Researcher: An aspartate on one of the target's helices faces an arginine and a lysine from our nanobody. The target is a possible transcriptional regulator from Weissella.

Its sequence: MAIENYPKKSITLKNHETADQIASPLANFFKTLSDPTRLRIILAIGTTSLSVNEISTIINMSQSSVSHQLRILRDNHLVISQRFGQHIHYQLTDQHVLTILENSLDHISES

The starting nanobody, numbered sequentially: DVQLQASGGGSVQAGGSLRLSCVASQNINTFLFMGWYRQVPGSQRERVALIAGNQIKYAGSVEGRFTISRDNAKNSIYLQMNNLKPEDSAVYYCRALDSSSYWGQGTQVTVSS

Structure prediction before any mutation:
């Protein structure tokens, strides 16, 4: 009976989880971007819509490697796909990631 | 090791044009970016133009006058320089970046008034 008088205090731990939840999605976003192949895919797509074959040609990698990386990007909400007949086309979910990469390219290319 | 060879520099009158070429020793599709830089003696090297995937960026001082382009079949990038000004006189370098940064030998551009 006295043990069941704890419920109010245990609920307040949510504040720590909320702060961790905000930092975790942002950290995961940058972790997803920290791969050279995924960066080249994002820059290849840019503001357009491309098939796996087109991306594979642009970045000079096998279609299986490109497909694998696109799945990671899609699972992390950086690209969206649409079926287009027998082909799947990919575009960026929005342009914010491209803006971030462009600013980052400015930083590293100035030195 | 990657080698870049820049060429096409020379002397022209103000208002003239030049086209620079940079040939890489490997497929240029593998680089994160390539670009053109220029340097006047005693100054820092400045970025003139950058190409990364389908993204192209120019320095404000050359936008509208210079055009960067790429020919994957020839492993080359180019810089078309129109309406040249004396301020454009510099040694021009090409650059490619993957895990390392590679620089070509410079090619001199001299624009006389």
């Amino acid at each position: 009976m006295a043990i069941e008088n704890y419920p109010k205090k245990s609920i307040t731990l949510k504040n720590h989880e909320t702060a961790d939840q905000i930092a975790s999605p942002l950290a995961n976003f940058f972790k997803t971007l920290s791969d050279p192949t995924r960066l080249r895919i994002i820059l290849a797509i840019g503001t357009t819509s491309l098939s796996v074959n087109e991306i594979s040609t642009i970045i000079n990698m096998s279609q299986s490697s490109v497909s694998h990386q696109l799945r990671i990007l899609r699972d992390n909400h950086l690209v969206i796909s649409q079926r287009f007949g027998q082909h799947i086309h990919y575009q960026l979910t929005d342009q914010h990631v491209l803006t971030i990469l462009e600013n980052s390219l400015d930083h590293i290319s100035e030195s | 090791d990657v080698q870049l060879q820049a060429s096409g520099g020379g002397s022209v009158q103000a208002g003239g044009s030049l086209r620079l070429s940079c040939v890489a020793s490997q497929n240029i599709n593998t680089f994160l970016f390539m670009g053109w830089y220029r340097q006047v003696p005693g100054s820092q090297r400045e970025r003139v133009a950058l190409i990364a995937g389908n993204q192209i960026k120019y320095a404000g001082s050359v936008e509208g006058r210079f055009t960067i382009s790429r020919d994957n079949a020839k492993n080359s990038i180019y810089l078309q320089m129109n309406n040249l000004k004396p301020e454009d006189s510099a040694v021009y370098y090409c650059r490619a970046l993957d895990s390392s940064s590679y620089w070509g030998q410079g090619t001199q551009v001299t624009v006389s008034s």

How do they meet?

Modeller: The structures and the effects on binding all come from computation, not experiment. That aspartate, Asp106, forms salt bridges with the nanobody's Arg47 and Lys57. Nearby, target Leu105, Ile108 and Ser109 meet CDR1 and the framework. CDR2 reaches target Leu43 and Ala44, while CDR1 also touches the target's Thr57 to Asn60 stretch. Each step mutates the baseline, the best nanobody so far.

Researcher: What do N29R in CDR1 and A52N in CDR2 do?

Modeller: Together they are predicted to impair binding severely. Asn29 hydrogen-bonds to the backbone of target Thr57 and Ile58, and Ala52 only grazes target Leu43 and Leu105. Both replacements are larger and may crowd the interface, but the variant has no reliable pose to show it.

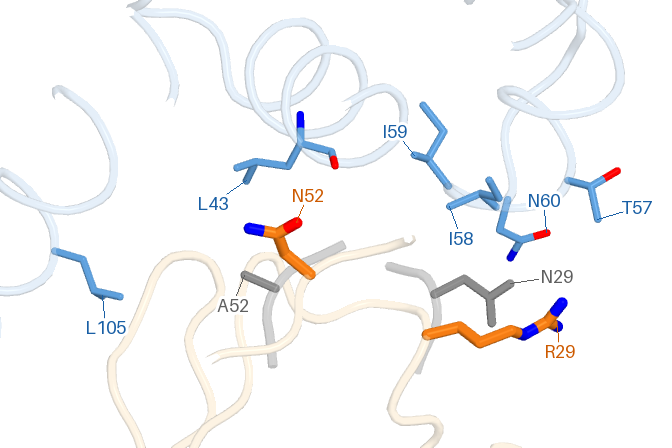
N29R and A52N near target Leu43, Ile58 and Asn60, with old side chains gray, new ones orange and target residues blue. Dashes in these pictures mark polar contacts in a single prediction; some don't hold up in repeat predictions, and the text doesn't count them.

Researcher: And Q55F, in CDR2?

Modeller: Predicted affinity is about unchanged. Gln55 rests on target Leu98, whereas the ring lies against target Glu102 and Leu105. The nanobody's Tyr37 also stops packing on target Ser109, so gains and losses may cancel.

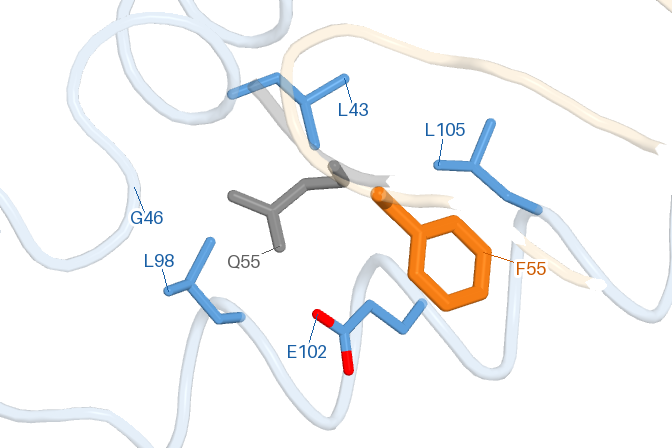
Q55F with target Leu98, Glu102 and Leu105.

Researcher: How about L32Y in CDR1 with Q55H?

Modeller: That variant is predicted to bind far more weakly. Leu32 normally packs on target Leu105, and Gln55 on target Leu98. A tyrosine hydroxyl could be awkward among leucines, but with no dependable pose and both changed together, the cause stays open.

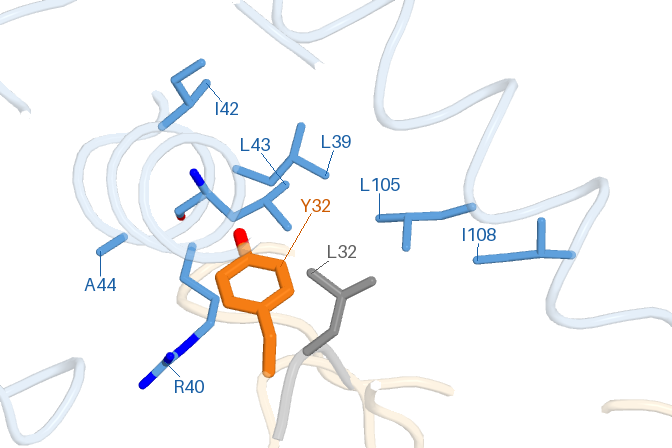
L32Y laid onto the baseline pose, near target Leu39, Leu43 and Leu105.

Researcher: What about A52I and G53K, side by side in CDR2?

Modeller: They are predicted to destabilize the complex greatly. Ala52 and Gly53 lie close to target Leu43 while hardly touching it. Larger side chains may not fit there, though no convincing arrangement emerges to check.

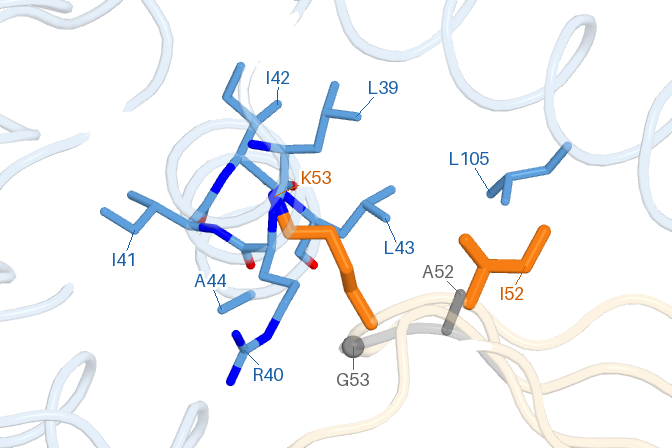
A52I and G53K laid onto the baseline pose, near target Leu43, Ala44 and Leu105.

Researcher: What happens with Q55I and K57N, also in CDR2?

Modeller: Predicted affinity is much lower, and the pose becomes uncertain. Besides changing the contact with target Leu98, this removes the lysine that pairs with target Asp106. Asparagine is shorter and neutral, so it cannot supply that salt bridge.

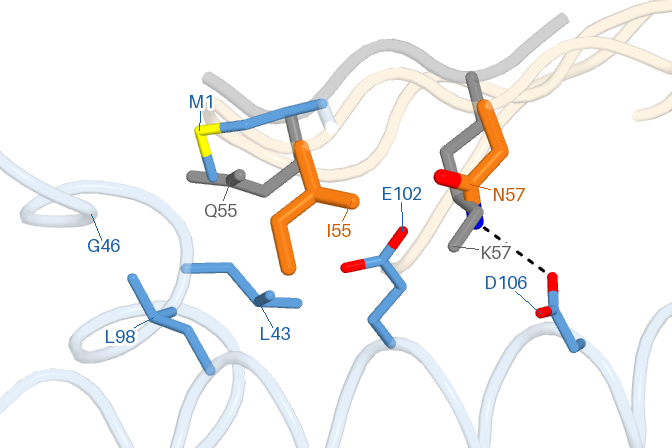
Q55I and K57N with target Leu98, Glu102 and Asp106.

Researcher: And Q55Y with K57S?

Modeller: This pair is also expected to hurt badly, leaving no trustworthy pose. Serine has neither lysine's reach nor its charge for target Asp106. That is a plausible cause, although the tyrosine could contribute.

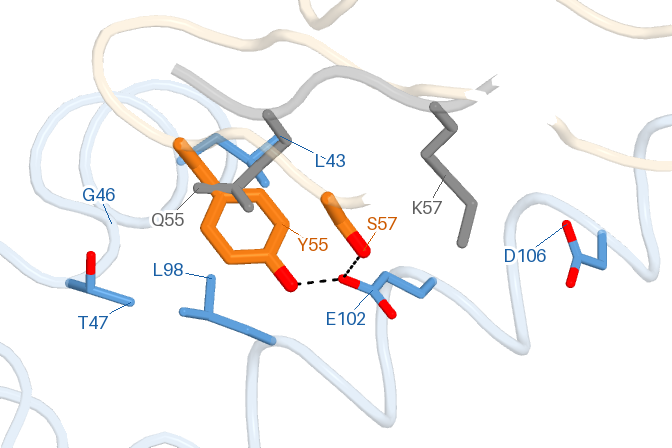
Q55Y and K57S with target Leu98, Glu102 and Asp106.

Researcher: What does R95I do, at the base of CDR3?

Modeller: On its own, it is predicted to impair binding severely. Arg95 hydrogen-bonds to the backbone of target Ser109, near the end of a helix, where exposed carbonyls welcome a positive donor. Isoleucine's side chain cannot donate, which may be why the pose is no longer well defined.

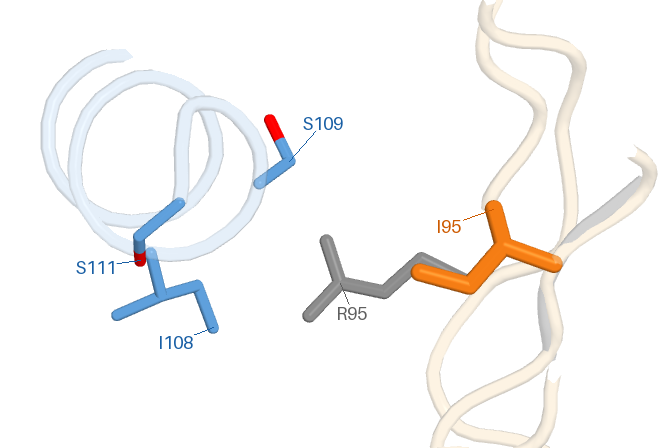
R95I laid onto the baseline pose, near target Ile108, Ser109 and Ser111.

Researcher: How does L32V fare?

Modeller: It is predicted to bind more weakly. Leucine packs on target Leu105, while the shorter valine only brushes it and Leu43. The nanobody's Phe33 gains contact with Leu105 and its Arg95 bonds to the target's Ile108 backbone, but its Asn29 loses the bond to Thr57. Position 32 seems to need more reach.

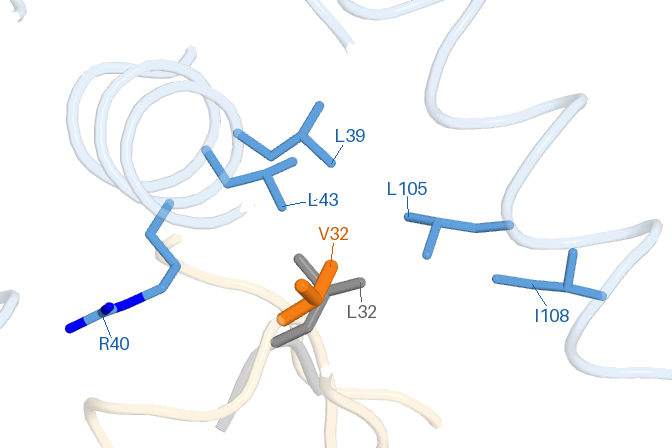
L32V with target Leu43, Leu105 and Ile108.

Researcher: And L32F together with N54T in CDR2?

Modeller: Predicted affinity stays about level. Phe32 extends beyond target Leu105 to Leu39, Arg40 and Leu43. Thr54 keeps asparagine's hydrogen bonds to the target backbone at Leu43 and Ala44, adds bonding to Leu43 and packs on Ala44. The contacts don't explain why this fuller interface brings no gain.

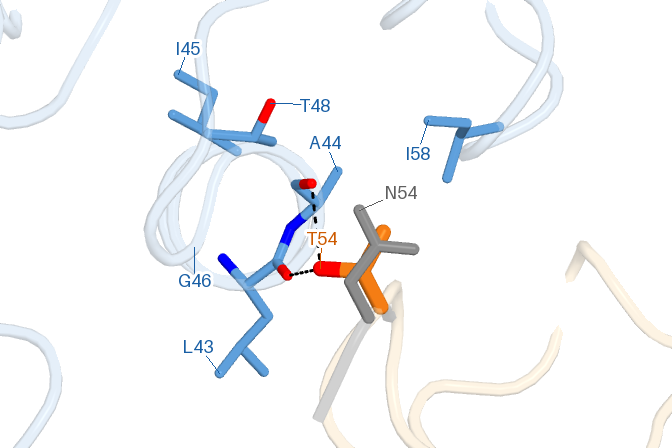
N54T with target Leu43 and Ala44.

Researcher: What about G53M with N54Y?

Modeller: They are predicted to destabilize the complex. Met53 reaches target Ile58, and Tyr54 lies on target Leu43 and Leu98, but Asn54's hydrogen bonds disappear. CDR1 also loses contacts with target Thr57, Asn60 and Leu105. The added bulk apparently doesn't repay those losses.

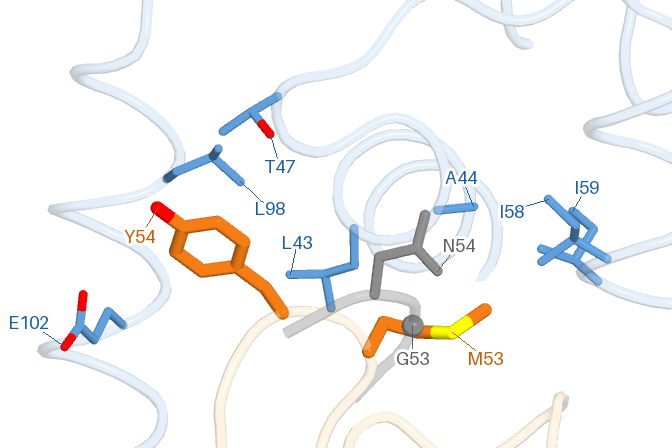
G53M and N54Y with target Leu43, Ile58 and Leu98.

Researcher: What comes of L32I and N54D?

Modeller: Binding is predicted to be far weaker, with no reliable pose. Aspartate's side chain cannot donate a hydrogen bond to the target's Ala44 backbone as asparagine can. Isoleucine may also fit target Leu105 poorly, so either could be responsible.

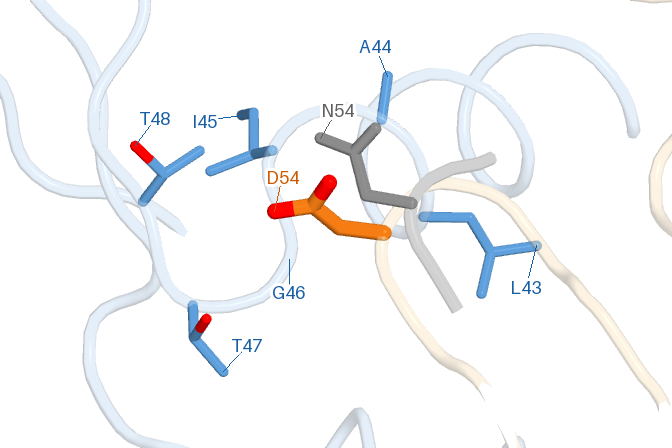
N54D with target Leu43 and Ala44.

Researcher: And K57H by itself?

Modeller: Predicted affinity is much lower, and the nanobody has no clear placement. Histidine is shorter than lysine and mostly uncharged, a poor partner for target Asp106. This isolates position 57 and suggests that its salt bridge matters.

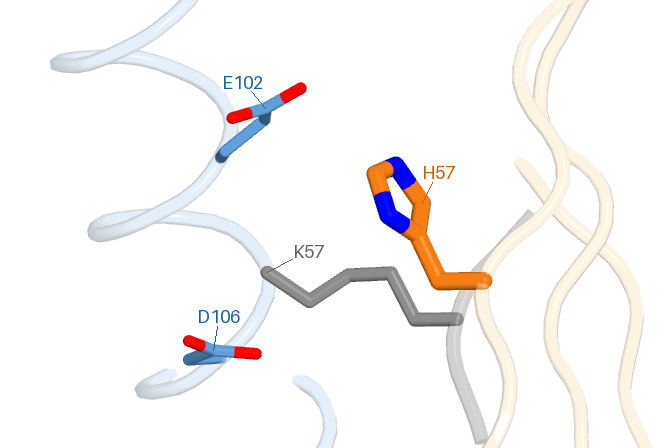
K57H with target Glu102 and Asp106.

Researcher: What does N29G do?

Modeller: It is predicted to improve binding, and becomes the baseline. Glycine gives up asparagine's contacts with target Thr57 through Asn60 but keeps the backbone hydrogen bond to target Arg40. The nanobody's Asn27 now packs on Asn60. Perhaps glycine lets the loop settle more comfortably.

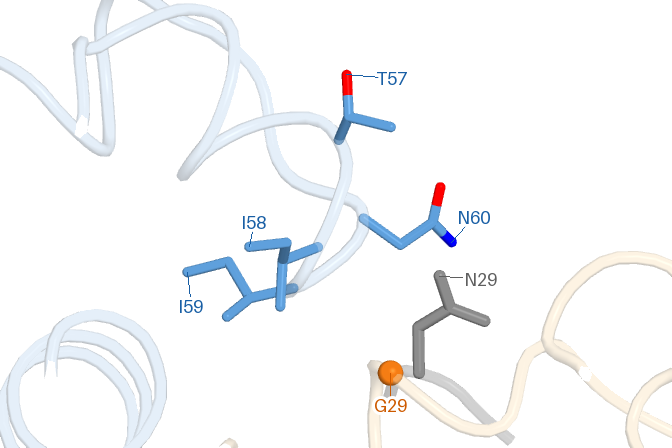
N29G with target Thr57, Ile58, Ile59 and Asn60.

Researcher: How about T30N in CDR1 with S100D in CDR3?

Modeller: This variant is predicted to bind more tightly, so both mutations carry forward. Thr30 only skims the target, whereas Asn30 hydrogen-bonds to target Asn60, as Asn27 now does too. Amides pair well because each can donate and accept. Position 100 has no lasting contact either way, but its share isn't isolated.

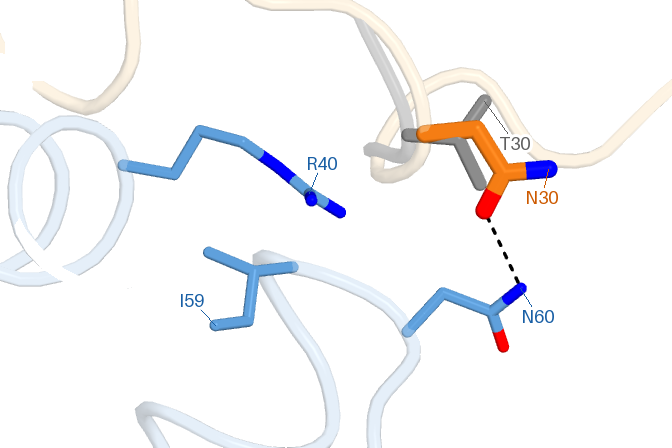
T30N with target Arg40, Ile59 and Asn60.

Researcher: And A52Y with Q55L?

Modeller: They are expected to hurt. In this baseline, Ala52 packs on target Leu105, and Gln55 on target Leu43 and Leu98. Tyr52 spreads across Leu43, Glu102 and Leu105, while Leu55 keeps only Leu98. Packing grows elsewhere too, so the contacts don't readily explain the decline.

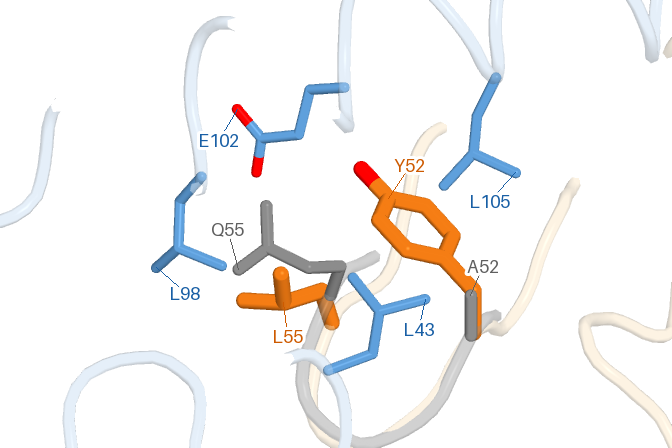
A52Y and Q55L with target Leu43, Leu98, Glu102 and Leu105.

Researcher: What about N30S and K57I?

Modeller: Predicted affinity is far lower, and no firm pose remains. Serine may be too short to bond with target Asn60, and isoleucine offers target Asp106 no charge. Given K57H, losing the lysine could be enough.

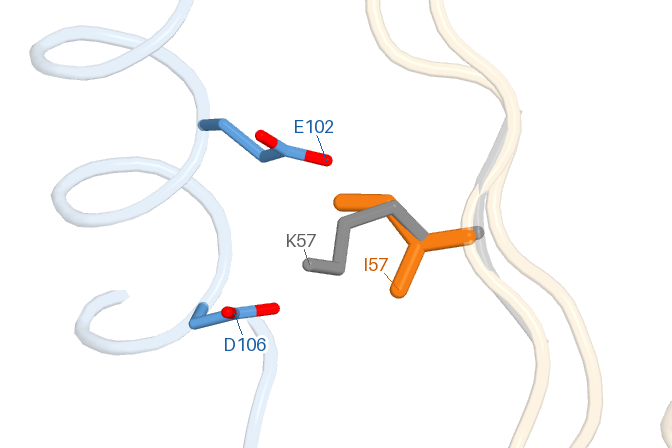
K57I laid onto the baseline pose, near target Glu102 and Asp106.

Researcher: How do L32F and N54V fare?

Modeller: They are predicted to destabilize the complex greatly, leaving the pose unresolved. Phe32 is tolerated alongside Thr54, and valine resembles threonine but lacks its hydroxyl. That points to lost hydrogen bonding at the target's Leu43 and Ala44 backbone, although the baseline differs between those steps.

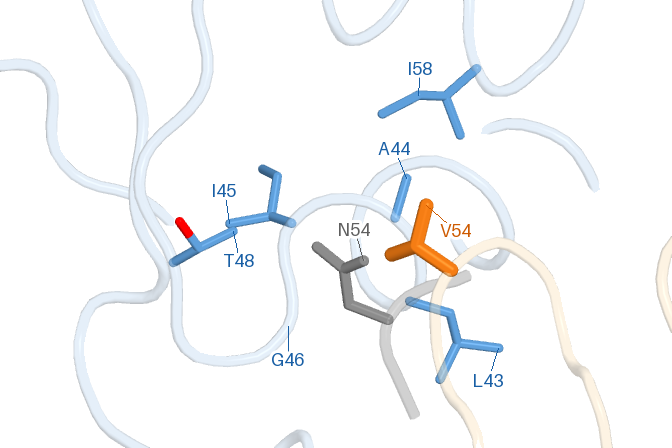
N54V with target Leu43 and Ala44.

Researcher: And N30A with Q55F?

Modeller: That pair is predicted to impair binding. Ala30 cannot bond to target Asn60 as Asn30 does, and the nanobody's Asn27 loses its bond too. Phe55 trades target Leu43 and Leu98 for Glu102 and Leu105. Since Q55F alone makes little difference on the starting nanobody, the lost bonds are the likelier cause.

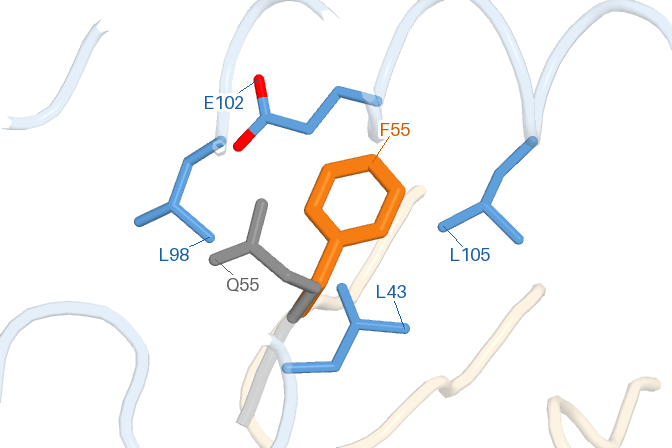
Q55F with target Leu43, Leu98, Glu102 and Leu105.

Researcher: What about Q55L with I56T, its CDR2 neighbour?

Modeller: Predicted affinity is higher, and both join the baseline. Leu55 keeps glutamine's contact with target Leu43, a natural nonpolar partner, and swaps Leu98 for Glu102. Framework Arg70 now rests on target Ile58. Position 56 makes no steady contact before or after, but I can't credit either mutation alone.

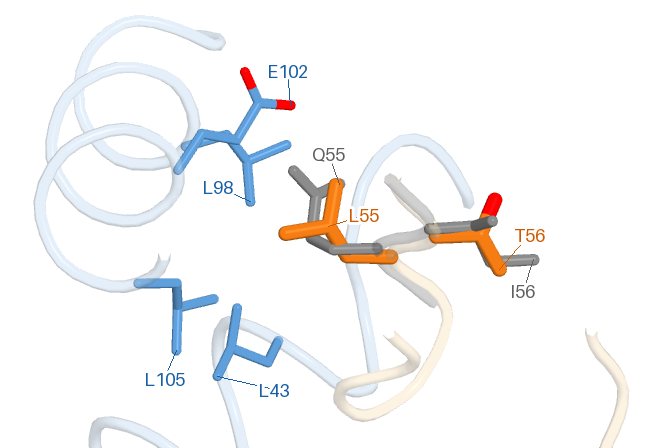
Q55L and I56T with target Leu43, Leu98 and Glu102.

Researcher: Which design comes out best?

Modeller: That one, carrying N29G, T30N, Q55L, I56T and S100D. It is predicted to bind far more tightly than the start, with a confidently modelled interface.

Its sequence: DVQLQASGGGSVQAGGSLRLSCVASQNIGNFLFMGWYRQVPGSQRERVALIAGNLTKYAGSVEGRFTISRDNAKNSIYLQMNNLKPEDSAVYYCRALDSDSYWGQGTQVTVSS

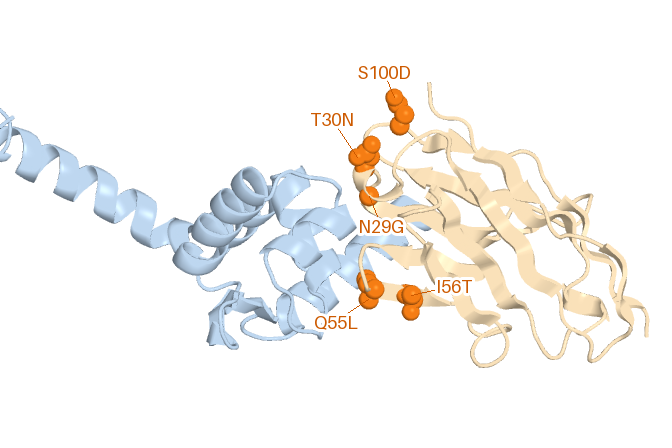
The final complex, with the target pale blue, the nanobody pale orange and changed side chains as orange spheres.

Researcher: So what does this target want from a binder?

Modeller: The predictions favor long, positive side chains along the helix bearing Asp106: the nanobody's Lys57 for that aspartate, and Arg95 for the target's Ser109 backbone. Nanobody Arg47, Tyr37 and Phe33 also meet this helix, though no step tests them.

Target Leu105 suits a nonpolar residue with leucine's reach at position 32. The target's Leu43 and Ala44 backbone suits a compact hydrogen-bond donor at 54, asparagine or perhaps threonine. In CDR1, the predictions favor glycine at 29 and asparagines at 27 and 30 facing target Asn60. Position 55 seems more forgiving, with leucine in the best design.

They argue against replacing Lys57 or Arg95, shortening Leu32 or removing the donor at 54. Enlarging 52 or 53 also fares poorly, though always alongside another mutation. Extra contacts alone are no guarantee of higher predicted affinity.